# A minibinder for a Chloroflexota DoxX family protein

The binder covers a largely hydrophobic face of a DoxX family protein from a Chloroflexota bacterium. The target's first and last helices line this face with alanines and leucines, with polar and charged residues around the edges. The 64-residue binder lays two helices and a tail across it. All structures and binding effects here are computed, not measured.

Target sequence: MRALARLAIAAVWLYQGGWCKLVAPNERHLQVVADVPGVGPAHARKVLAMVGTVEVGLAAWVLSGRAPRTAAAAQTALLGAMNGGGLLFSHGTIPEPANMLTQNLALVALIWSTARR

Starting binder: HSEHEEEKIQNPKNVATTSIAFFLLAEVEKLEEEGGDEEAIEALEDEAQEILIEQVLANLKYLQ

Co-folded model of the target and the binder:
Amino acid sequence: MRALARLAIAAVWLYQGGWCKLVAPNERHLQVVADVPGVGPAHARKVLAMVGTVEVGLAAWVLSGRAPRTAAAAQTALLGAMNGGGLLFSHGTIPEPANMLTQNLALVALIWSTARR
Amino acid sequence: HSEHEEEKIQNPKNVATTSIAFFLLAEVEKLEEEGGDEEAIEALEDEAQEILIEQVLANLKYLQ
């Protein structure tokens, strides 16, 4: 089951980073990033692309199987920053924040379950 | 169904399902600390992971 779990985690990061942020940037994600202090609408696309690149890199890291606890910490930190930043600076653009938090907690649990061994 | 009504129905199920997986992983941790049967530990971990994989993939739109 751990190999399938790692594939699912990597697919999530590839979808979110590769598709949603790099290939076909999601309007909601652009708005969230634009609302972060210091970014604004002029830099939102560049910052979103940087985040998407990091997410694709996390997918590769998860699939490599190397340093699984460090990879889990990095993924958790990025999820925390994205969820926290969105709720703090752009809560009005998040349509279902309770469900978002529940699913991100489920993802965090899955990530750490694969890092146990 | 409005998007709001769908959230009301889906979110409690998602919370319950996610909570079950957390409970299973907490039991895994407890059994590992006690030196429990490794086959039983792996089975609980596999069940928790199966639940979480399905949950995350089915609800990708809420994830970020």

Each step mutates the incumbent, the best design so far, and is compared with it.

## The central patch and its edges

Step 1. Against the target, L to Y at position 52 makes for a worse predicted binder. This leucine, in the binder's second helix, sits against target A106, A109 and L110. With tyrosine the complex cannot be modelled reliably, perhaps because the ring is too bulky for so close a fit.

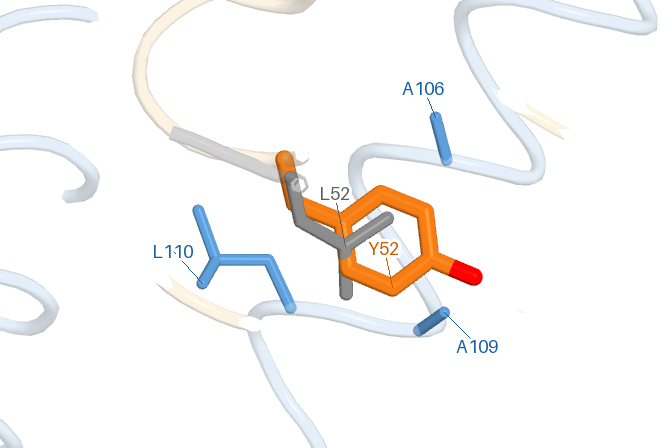
L to Y at position 52 beside target A106, A109 and L110, with the old side chain gray, the new one orange and target residues blue. Here and below, any dashes link polar atoms that lie close in one sampled model; a bond that most other predictions lack is treated as absent in the text.

Step 2 changes E to Y at position 7, E to W at position 32 and Y to L at position 62. The predicted hold is about the same, so the incumbent stays. Y7 removes a like-charge clash with target E96, but W32 trades salt bridges to target R116 and R117 for contact with R117. In the tail, L62 lets go of target E96, N99 and Q103. Gains and losses may cancel.

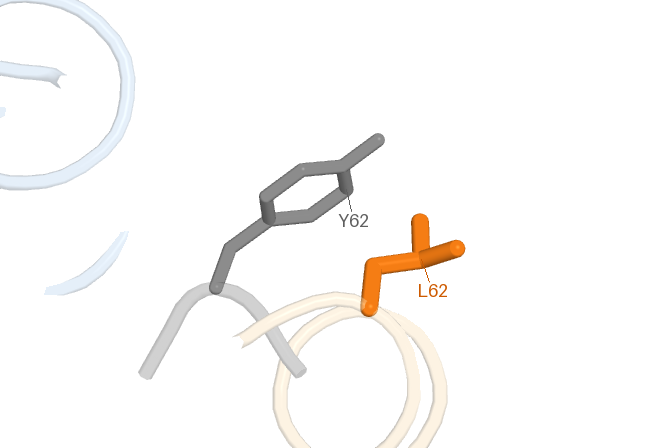
Y to L at position 62, with the old binder laid onto the new pose and no target residue close enough to draw.

Step 3. With E to D at position 7, L to F at position 52 and Y to R at position 62, one would expect weaker binding. No reliable pose emerges to show new contacts. Another ring at position 52 makes crowding a plausible cause, though the other mutations may contribute.

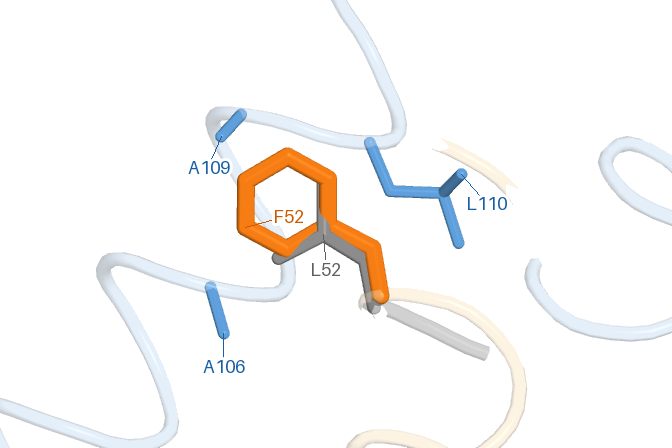
L to F at position 52, beside target A106, A109 and L110.

Step 4. V to P at position 15 with Y to L at position 62 makes for a worse predicted binder, again with an uncertain pose. Binder V15 only grazes target T102, but it lies in the first helix, which proline could disrupt. Since L62 was tolerated in step 2, proline is the likelier cause.

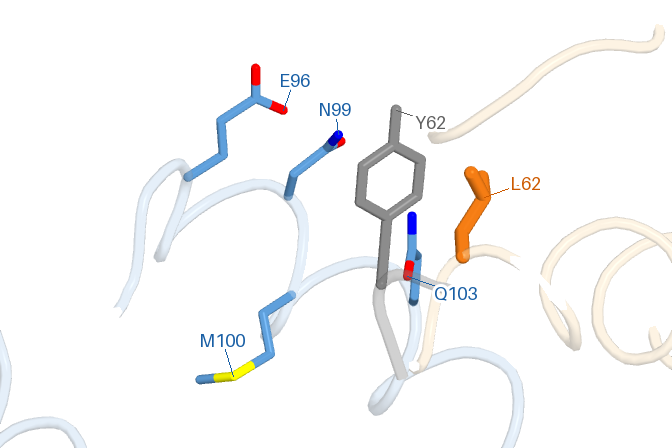
Y to L at position 62, near target E96, N99, M100 and Q103.

## The tail and neighbouring helix contacts

Step 5 changes F to S at position 23, V to I at position 56 and L to F at position 63. The predicted hold is tighter, and this becomes the incumbent. Position 23 has no lasting target contact either way. I56 adds target L110 to valine's contacts with A106 and L107. F63 keeps leucine's contacts with target Q103, N104 and L107 and reaches Q16, though a backbone hydrogen bond to N104 goes. Fuller packing may explain the gain.

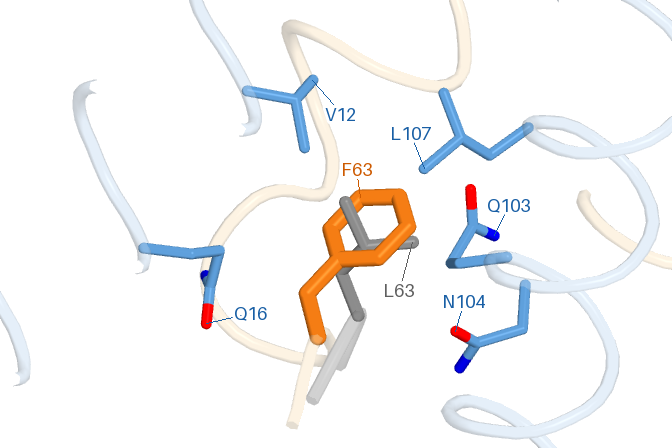
L to F at position 63, among target V12, Q16, Q103, N104 and L107.

Step 6. One would expect N to Q at position 11 with L to S at position 60 to leave binding about as tight, and neither is kept. Q11 touches target A98 and N99 but lacks asparagine's hydrogen bond to N99. S60 gives up leucine's contacts with target V12 and Y15 and only brushes Q16, suggesting that this part of the tail is dispensable.

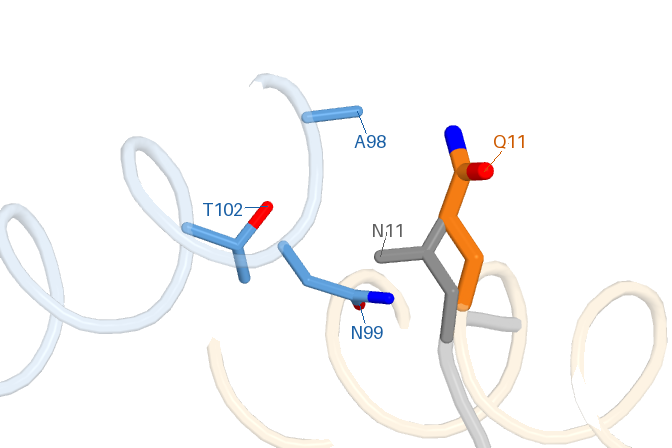
N to Q at position 11, near target A98, N99 and T102.

Step 7. L to A at position 25 with Y to F at position 62 makes for an essentially unchanged binder in the prediction, so the incumbent stands. The short A25 no longer reaches target S113. F62 still lies against target E96, N99 and Q103, but has no hydroxyl to hydrogen-bond with E96. Neither lost interaction appears essential.

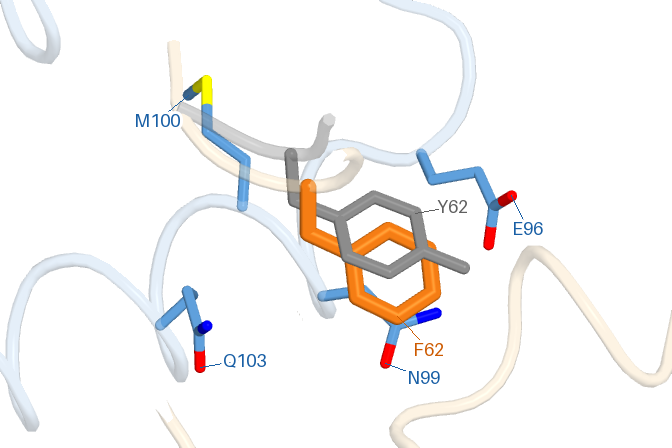
Y to F at position 62, beside target E96, N99, M100 and Q103.

## Along the binder's second helix

Step 8 changes E to F at position 50. The predicted hold is neither tighter nor looser, and glutamate stays. The ring turns a glancing contact with target M1 into a fuller one, but covering this terminal residue seems to add little.

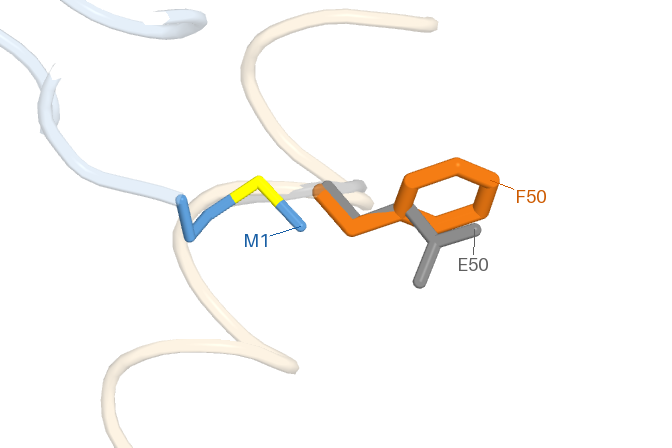
E to F at position 50, next to target M1.

Step 9. One would expect the variant with L to S at position 57 to bind about as tightly as the incumbent, which remains. Neither side chain touches the target consistently, which may be why a small polar residue serves equally well.

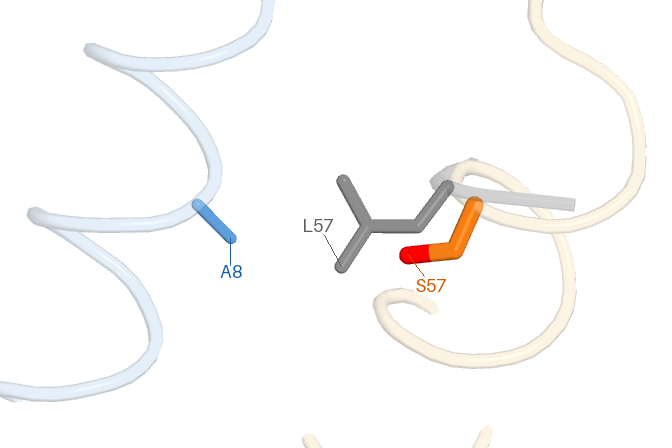
L to S at position 57, near target A8.

Step 10. I to V at position 56 leaves the predicted binder much the same, and isoleucine stays. Valine loses target L110 but retains A106 and L107. This reversal suggests that step 5 owes its gain mainly to another mutation, plausibly F63, although S23 is never tested separately.

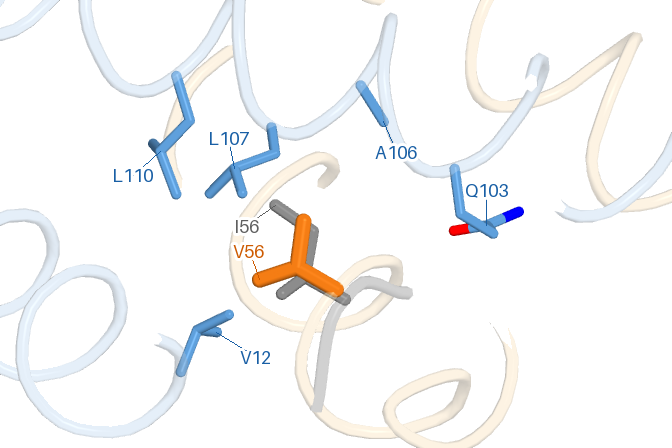
I to V at position 56, among target V12, Q103, A106, L107 and L110.

## Both helices and the charged rim

Step 11 changes T to V at position 18 and E to K at position 50. The predicted hold is tighter, and both enter the incumbent. Valine replaces threonine's hydroxyl with a methyl, keeping target A106 and adding T102, which plausibly suits this mostly nonpolar spot. K50 only skims target M1, as glutamate did. Further along the first helix, binder E3 gains contact with target P95, and binder E7 hydrogen-bonds to the backbone of target A98.

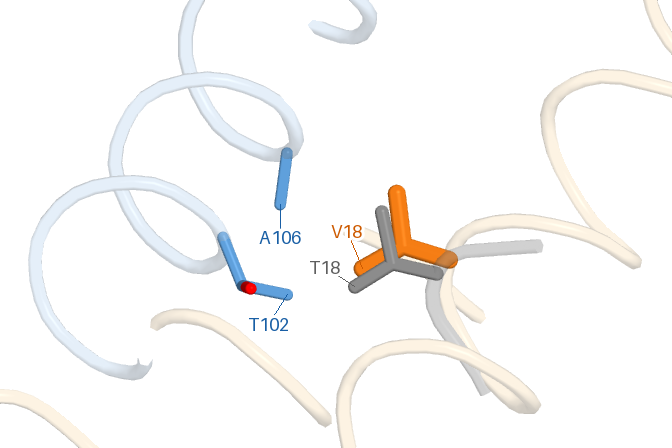
T to V at position 18, against target T102 and A106.

Step 12. With Q to T at position 10, V to L at position 18 and E to D at position 29, one would expect weaker binding. Position 10 remains marginal, and D29 preserves the salt bridge to target R116. L18 keeps target A106 but swaps T102 for L105, while binder E3 and E7 lose contact with target P95 and E96, respectively. The longer leucine may displace the helix, though its effect is not isolated.

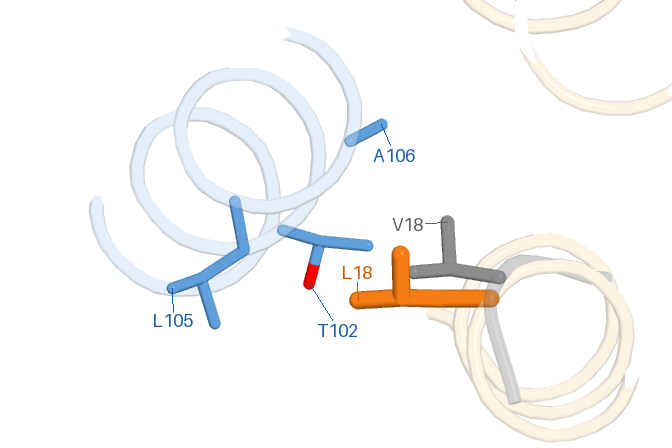
V to L at position 18, near target T102, L105 and A106.

Step 13. Together, E to I at position 7, E to D at position 45 and I to T at position 53 make for a far worse predicted binder. I7 cannot form glutamate's hydrogen bonds to the backbone of target A98 and N99. D45 keeps the salt bridge to target R2, loses the one to R117 and hydrogen-bonds to S113. Where I53 nestles among target L4, A5, A8 and L110, the smaller, polar threonine makes only faint contact. Lost hydrophobic packing and lost hydrogen bonds could both contribute.

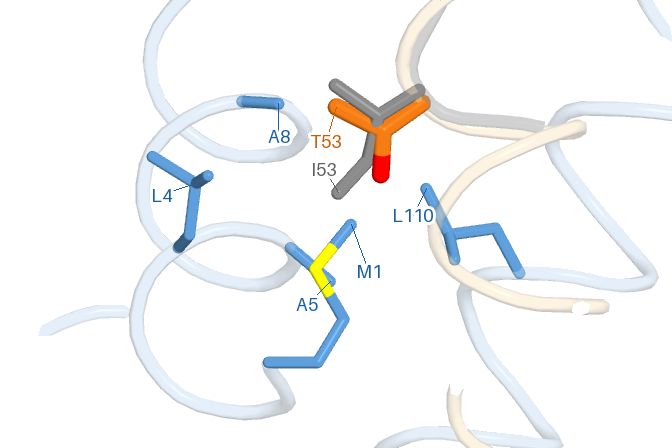
I to T at position 53, among target M1, L4, A5, A8 and L110.

Step 14 changes F to L at position 22. The predicted hold is about the same, so phenylalanine stays. Leucine retains target L105 but loses A109, while binder V18 picks up L105. An aromatic ring seems optional here.

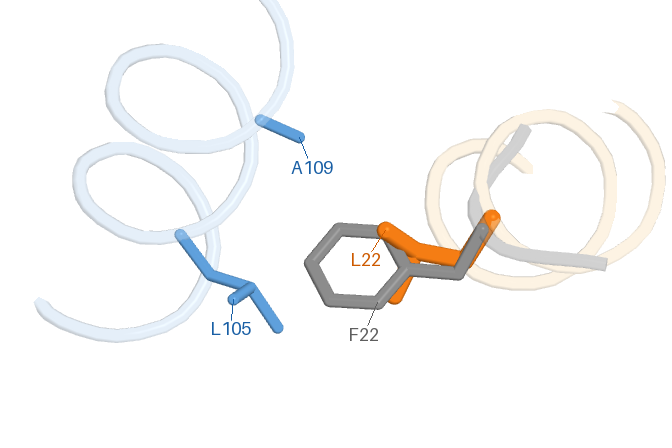
F to L at position 22, beside target L105 and A109.

Step 15. One would expect E to K at position 29 with K to A at position 50 to leave binding about as tight, and neither is adopted. K29 loses the salt bridge to target R116, but binder E45 forms one, perhaps compensating. A50 grazes target M1 just as lysine does. The apparent tolerance at position 50 points to V18 as the likelier source of the gain in step 11.

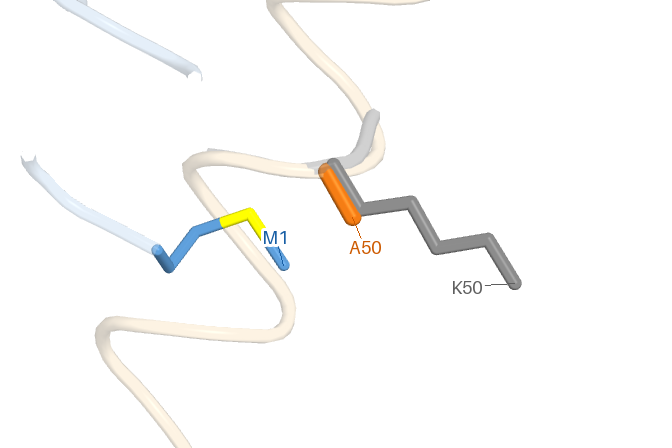
K to A at position 50, near target M1.

Step 16. A to V at position 40 makes for a better predicted binder and is kept. Neither residue at this second-helix position has a lasting target contact, and binder N11 loses a backbone hydrogen bond to target N99. The contacts do not explain the gain.

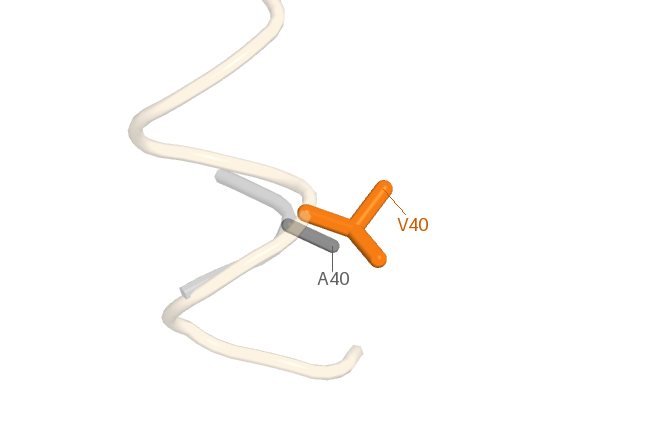
A to V at position 40, with no target residue close enough to draw.

## The complete interface

The best design is the incumbent after step 16, carrying V18, S23, V40, K50, I56 and F63. It is predicted to bind far better than the start, with a confidently modelled interface.

Final binder: HSEHEEEKIQNPKNVATVSIAFSLLAEVEKLEEEGGDEEVIEALEDEAQKILIEQILANLKYFQ

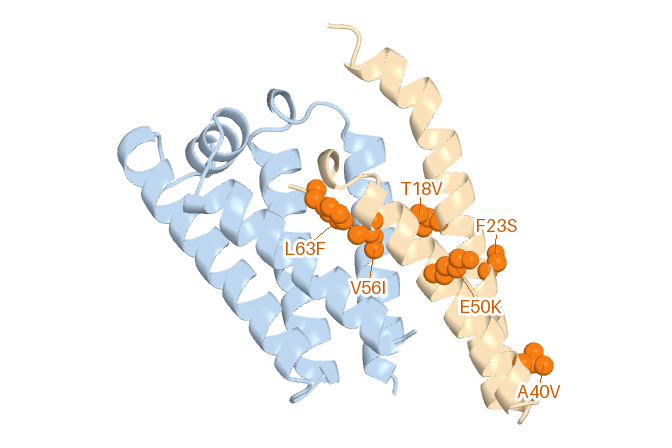
The final complex, with the target pale blue, the binder pale orange and side chains that differ from the start as orange spheres.

## What this target wants

The predictions favor closely fitting aliphatic side chains at the centre: binder L52 against target A106, A109 and L110, I53 against L4, A5, A8 and L110, and V18 against T102 and A106. Position 56 accepts isoleucine or valine, and position 22 phenylalanine or leucine. In the tail, they favor the design with F63 lying between target V12, Q16, Q103, N104 and L107.

Around this core, the best design uses binder E7, N11 and N14 to hydrogen-bond around target A98 and N99, and binder E32 and E45 to pair with target R116 and R2. Individual rim contacts often seem replaceable, and positions 50, 57 and 60 appear tolerant. Valine is favored over alanine at position 40, for reasons unknown.

The predictions argue against aromatic rings at position 52. With less certainty, since these came with other mutations, they also disfavor a small polar residue at 53, leucine at 18 and proline within the first helix.